# Nanobody substitutions at a helical face of a sigma factor domain

The surface covered by the nanobody is almost entirely helical, with aliphatic and aromatic side chains lying among acidic and basic ones. It belongs to an RNA polymerase sigma factor 70 region 4 type 2 domain-containing protein from an unclassified Leifsonia, and the sequence may represent just one domain. All structures and binding effects described here, however plausible, are computed rather than measured.

Target sequence: MDTVDKLTVRKAFATLPDRWRTVLWYSEVEGMGATEIAGKLDITPAAAAMLTYRARQGLRRAWHAAASD

Starting nanobody: QVQLVESGGGVVQPGRSLRLSCAASGSIFFISIMGWYRQAPGKQRELVASIRSGSGRTNYADSVKGRFTISRDNSKNTMYLQMNSLKPEDTAVYYCYAEESSLLKIVGGEYYDYWGQGTQVTVSS

Backbone model:
Amino acid sequence: MDTVDKLTVRKAFATLPDRWRTVLWYSEVEGMGATEIAGKLDITPAAAAMLTYRARQGLRRAWHAAASD
Amino acid sequence: QVQLVESGGGVVQPGRSLRLSCAASGSIFFISIMGWYRQAPGKQRELVASIRSGSGRTNYADSVKGRFTISRDNSKNTMYLQMNSLKPEDTAVYYCYAEESSLLKIVGGEYYDYWGQGTQVTVSS
Repeated sequence: MDTVDKLTVRKAFATLPDRWRTVLWYSEVEGMGATEIAGKLDITPAAAAMLTYRARQGLRRAWHAAASD
Repeated sequence: QVQLVESGGGVVQPGRSLRLSCAASGSIFFISIMGWYRQAPGKQRELVASIRSGSGRTNYADSVKGRFTISRDNSKNTMYLQMNSLKPEDTAVYYCYAEESSLLKIVGGEYYDYWGQGTQVTVSS
């Protein structure tokens, strides 16, 4: 199992669309759940959960691309 | 890896003030929460105060509300605990604490809590 390089994760995060960075910040740094995020973004909790899911997949893709380089 | 270094502890009389500092260095981009815990002899370690790195939201133990203030100076990567109106029951070792965000978990990485070495605060006549 490869050690995750924190600098590479930071770079990958920086490449994401603003909307994805925002929702990941709310969920992972601010510790918000879908209901709180929904309130912040004026969307439904289901939409917030889906957006968070897409943003997480986006980070994984960006990480994989940066790590293979 | 994150290093936390506390300072500012000491011996003071009841009713006086102290200001604790915690300087953070290393890979601090991923730190989501910083805070202070304390442990008095024979007691369990308890949360005193915490602050979120992004929003600045604070949380305080009931026993210190209105007397203690946590703050952060981003330019110095330093967190402070201003302790006013100190009481003998505030006597404890105070530990700086930092928690990594779960961003690293998303890509399968480990994330950790970090602790300082502790600084003694003694409130005595």

Numbering is sequential along each chain and follows no antibody scheme. Initially, CDR1 lies against target K6, V9, R10, F13 and V29, CDR2 gathers around target E30, and CDR3 reaches from target K6 across E28 to L59 and W63. Each variant is built on and compared with the reference, the best design up to that point.

## L103I + E110K

With L103I + E110K in CDR3, computed binding goes up. Isoleucine keeps the leucine's contacts with target F13 and E28 but exchanges V29 for L59. Binder E110 has no lasting contact, whereas lysine lies against target D2, a plausibly better match of charge. Their separate contributions are unknown, and both substitutions enter the reference.

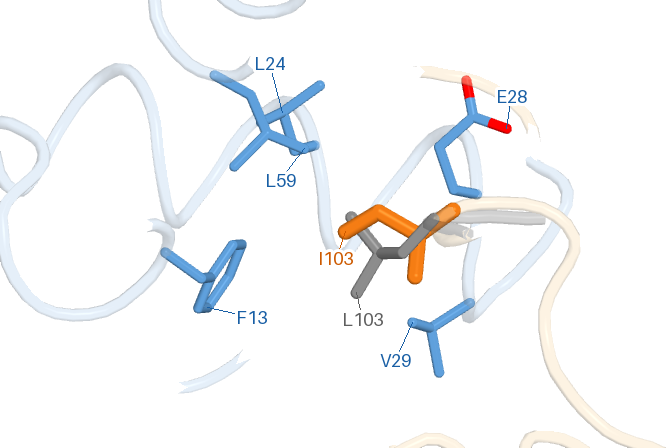
L103I near target F13, E28, V29 and L59, with the old side chain gray, the new one orange and target residues blue. Dashes in these pictures mark polar contacts in a single prediction; the text follows the consensus of the predictions, so the two can differ.

## R52Y + G54R

The CDR2 variant R52Y + G54R ranks level with the reference and is set aside. Tyrosine rests on target V29 and E30 without the arginine's hydrogen bonds to their backbone. Position 54 trades a backbone hydrogen bond to E30 for packing on target W25, and binder R57 gains a salt bridge to E30. Gains and losses may cancel.

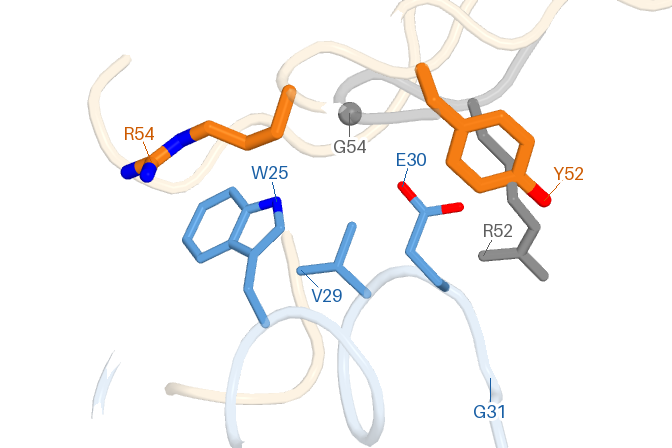
R52Y + G54R beside target W25, V29, E30 and G31.

## K110R

K110R in CDR3 leaves computed binding essentially unchanged, so lysine stays. Arginine preserves the positive charge but only grazes target D2, which suggests that the lysine's close packing there matters little.

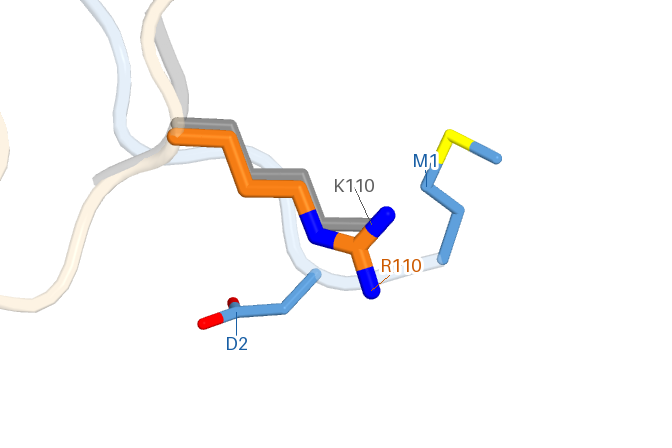
K110R with target M1 and D2.

## S101D + I103V

S101D + I103V in CDR3 is strongly disfavored by the calculation, and no reliable complex emerges. In the reference, S101 hydrogen-bonds to the backbone of target E28 and touches V29, while I103 sits against target F13, E28 and L59. Aspartate would bring negative charge near E28 and valine would fill less space, but either explanation remains conjecture.

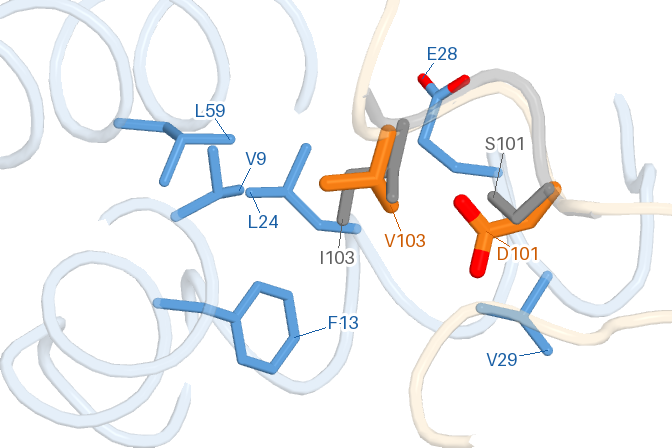
S101D + I103V among target F13, E28, V29 and L59.

## F29R + Y114R

F29R + Y114R ranks far lower, with no dependable binding geometry. In the reference, F29 of CDR1 covers target R10, F13 and W25, and Y114 of CDR3 hydrogen-bonds to target K6. Each arginine would replace an aromatic ring with a positive charge near a basic target residue, so either could be responsible.

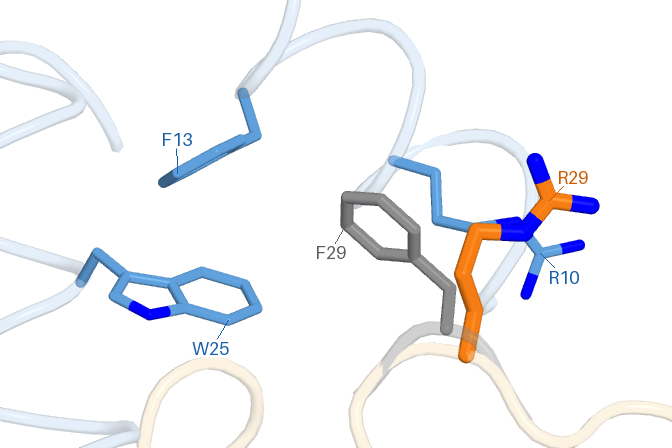
F29R next to target R10, F13 and W25.

## L104F

The predicted effect of L104F in CDR3 is positive, and it is carried forward. Phenylalanine meets the same target residues as leucine, K6 and V9, but its broader ring may cover them more fully. Binder F30 also gains contact with target F13 and W25, while Y114 loses its hydrogen bond to K6, so part of the benefit may be indirect.

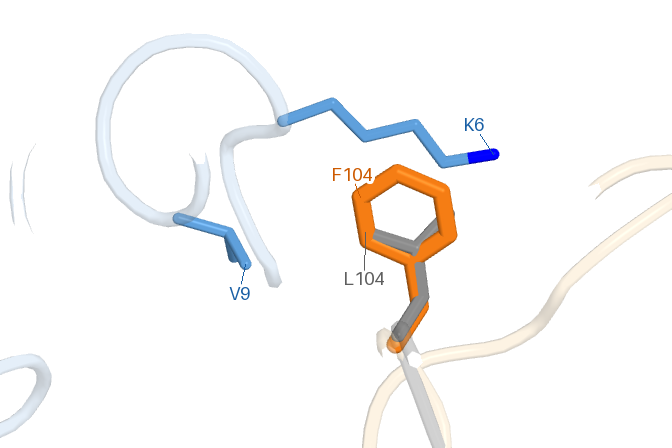
L104F against target K6 and V9.

## F30M + K110H

Computed binding goes down sharply with F30M + K110H. In CDR1, methionine retains target F13 and W25 and reaches V29, but gives up V9 and R10. Neighboring binder F29 also loses F13 and W25. In CDR3, position 110 leaves target D2 for a backbone hydrogen bond to K6. Disturbed aromatic packing is a likely cause, though histidine may contribute.

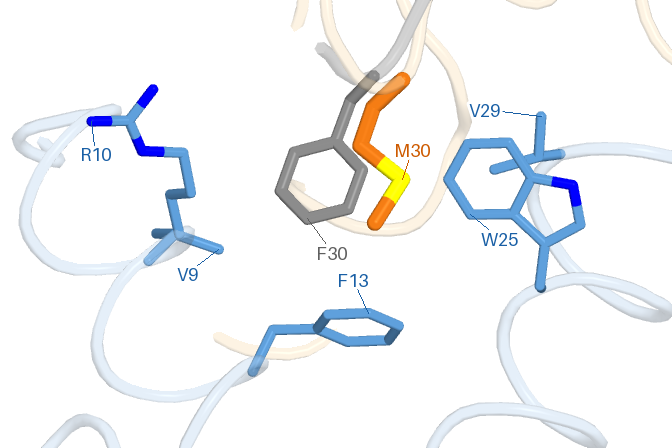
F30M with target V9, R10, F13, W25 and V29.

## F29N + S55K

F29N + S55K ranks lower than the reference. Asparagine in CDR1 merely brushes target R10 and W25 and loses the ring's contact with F13. In CDR2, the serine's hydrogen bonding to target E30 gives way to a lysine that touches target M32 and approaches the like-charged K40. Binder R52 also loses its bonds to the target backbone. Either substitution could account for the decline.

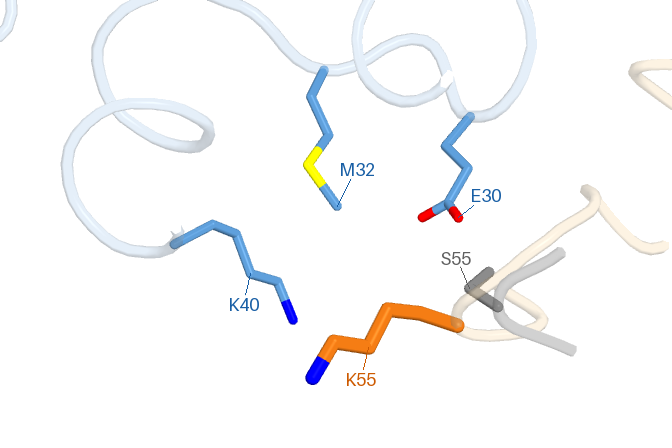
S55K near target E30, M32 and K40.

## G54D + E100D

The calculation is indifferent to G54D + E100D, and the reference stands. In CDR2, D54 keeps the backbone hydrogen bond to target E30 and adds packing on W25, perhaps offset by repulsion from E30. In CDR3, the shorter D100 no longer packs against target K6 but preserves the salt bridge, which may be the more important interaction.

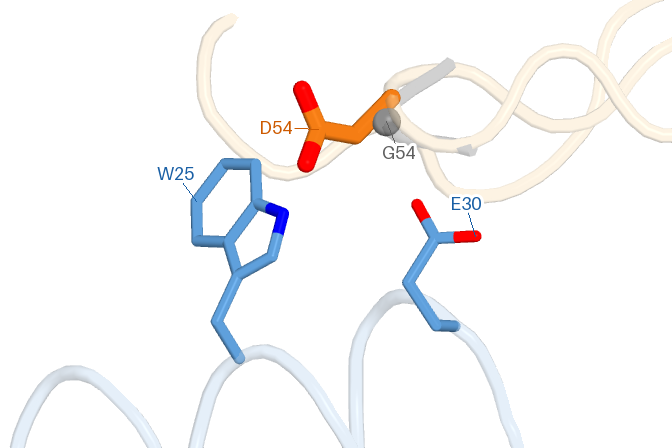
G54D beside target W25 and E30.

## G108L + Y114N

G108L + Y114N in CDR3 is favored by the calculation and becomes the reference. Glycine hardly reaches target V4, whereas leucine settles against target D5, V9 and W63. Y114 has only a marginal contact with target K6 by now, and asparagine has no steady partner. The added nonpolar packing is the likelier source of the gain, although this pair alone cannot establish that.

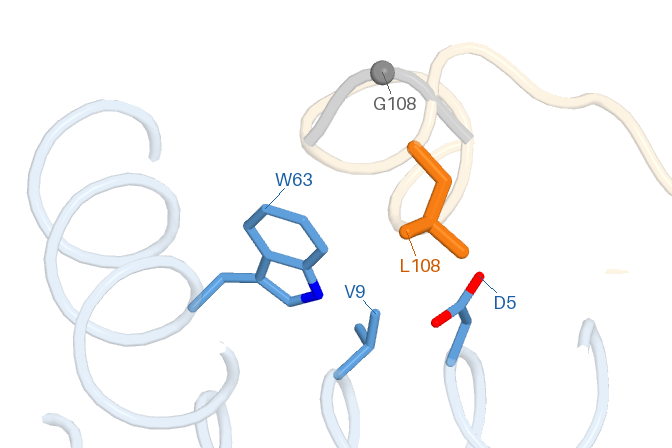
G108L against target D5, V9 and W63.

## I33V

The predicted effect of I33V in CDR1 is neutral, and isoleucine is retained. Neither side chain makes a persistent contact with the target, consistent with little consequence from removing a methyl group.

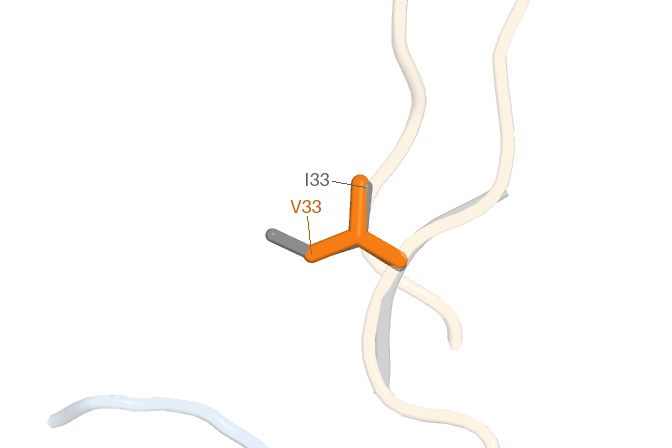
I33V, with no target residue near enough to be drawn.

## I103L + F104L

I103L + F104L, which restores the starting leucines in CDR3, ranks lower. Position 103 keeps target F13 and E28 but exchanges L59 for L24. Position 104 still meets target K6 and V9, yet binder F30 loses F13 and W25, the contacts it gained with L104F. This supports an indirect role for F104, without revealing the share of position 103.

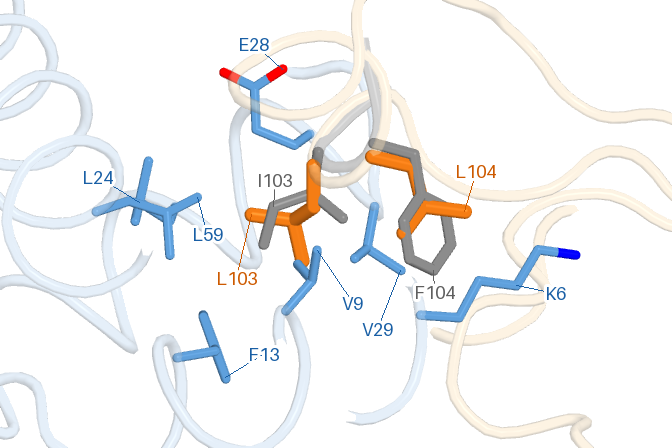
I103L + F104L among target K6, V9, F13, L24, E28 and L59.

## S27G + F30S

S27G + F30S in CDR1 has a strongly negative predicted effect. Position 27 gives up only a glancing contact with target K6. At position 30, serine keeps target W25 but loses R10 and F13, and binder F29 parts from W25. Removal of the ring probably dominates, although glycine could also loosen the loop.

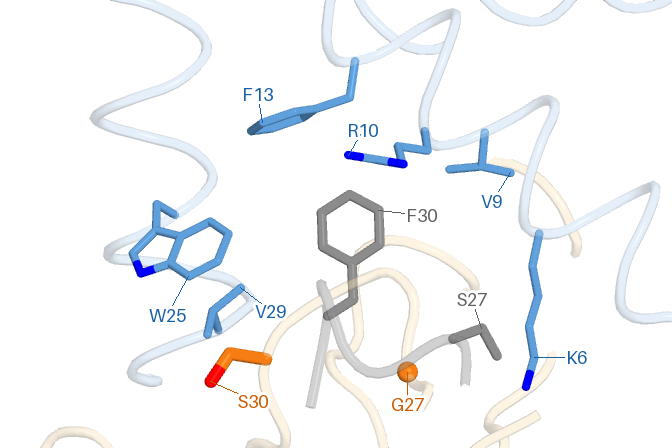
S27G + F30S near target K6, R10, F13 and W25.

## S101M

S101M in CDR3 ranks far lower, and the complex can no longer be modelled with confidence. The small serine lies against target V29 and hydrogen-bonds to the backbone of E28. Methionine is bulkier and has no hydroxyl, so this single substitution suggests a tight site that suits a small hydrogen-bond donor.

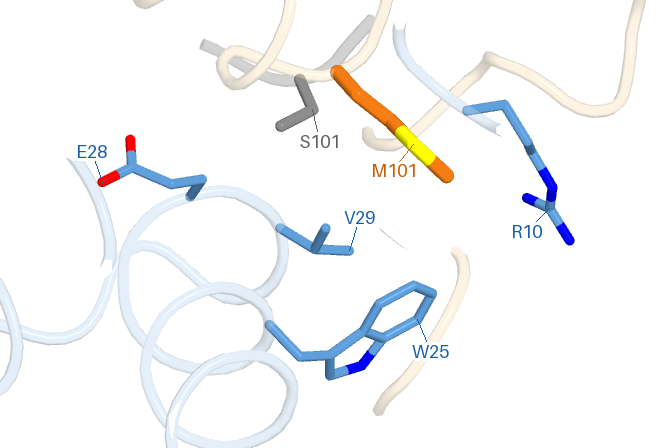
S101M with target R10, W25, E28 and V29.

## I106N

With I106N in CDR3, computed binding goes down steeply. Isoleucine packs against target E28, R56 and R60, presumably along their hydrocarbon portions. Asparagine keeps the backbone hydrogen bond to R60 and adds a hydrogen bond to E28, but loses the packing. Even among charged target residues, nonpolar contact appears to be worth more here.

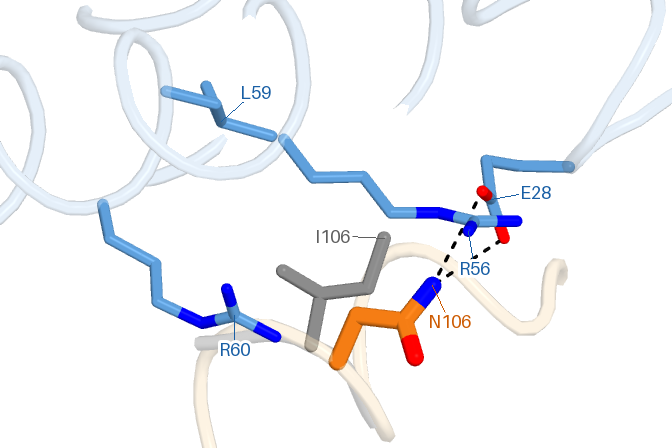
I106N among target E28, R56, L59 and R60.

## L108N

L108N in CDR3 is disfavored by the calculation. Asparagine loses the leucine's contact with target V9 and only skims D5 and W63, and a new salt bridge from binder K110 to D5 does not compensate. This isolates the value of leucine and supports its role in the gain from G108L + Y114N.

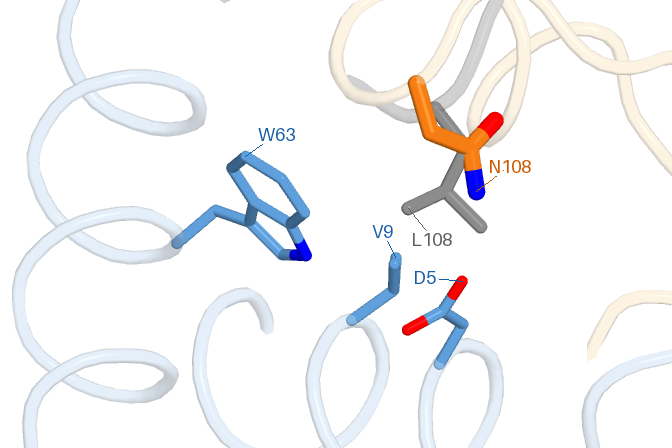
L108N beside target D5, V9 and W63.

## Y112R

The predicted effect of Y112R in CDR3 is large and negative. Tyrosine lies across target D2 and K6. Arginine forms a salt bridge with D2 but loses that packing, while binder K110 loses its own bridge to D2 and framework Q1 its hydrogen bond to K6. The arginine seems to displace an existing ion pair at the cost of an aromatic contact.

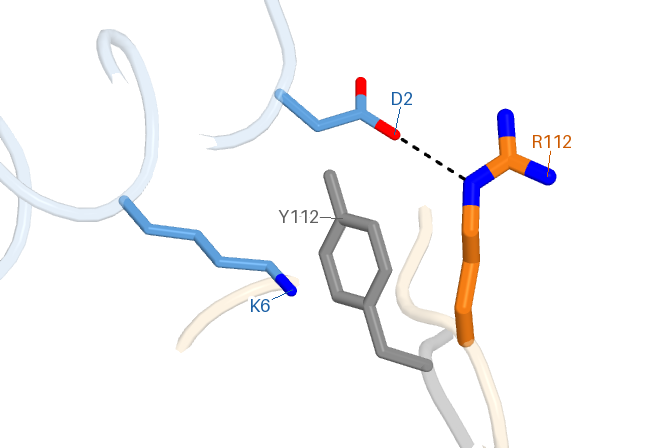
Y112R with target D2 and K6.

## The resulting design

The best design carries L103I + L104F + G108L + E110K + Y114N, all in CDR3. It ranks far higher than the starting nanobody, and its interface is predicted with confidence.

Final nanobody: QVQLVESGGGVVQPGRSLRLSCAASGSIFFISIMGWYRQAPGKQRELVASIRSGSGRTNYADSVKGRFTISRDNSKNTMYLQMNSLKPEDTAVYYCYAEESSIFKIVLGKYYDNWGQGTQVTVSS

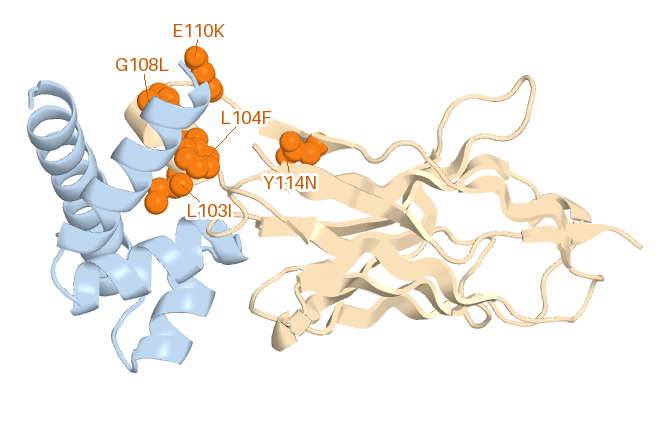
The whole final complex, with the target pale blue, the binder pale orange and side chains that differ from the start as orange spheres.

## What the target asks of a binder

The predictions favor nonpolar coverage of these helices. The clearest evidence comes from single substitutions in the binder: phenylalanine at 104 over target K6 and V9, isoleucine at 106 against E28, R56 and R60, leucine at 108 on V9 and W63, and tyrosine at 112 across D2 and K6. Paired substitutions also point to aromatic rings at binder 29 and 30, over target R10, F13 and W25, and less firmly to isoleucine at 103.

Polar contacts complement this packing. The calculation prefers the small serine at binder 101, beside the backbone of target E28. It accepts either acidic residue at 100, opposite target K6, and either lysine or arginine at 110, near target D2. The changes tried at binder 33, 52 and 54 are tolerated without benefit.

The predictions argue against bulk at 101 and against replacing well-packed rings or aliphatic side chains with polar or charged ones, even when the replacement offers a new hydrogen bond or salt bridge.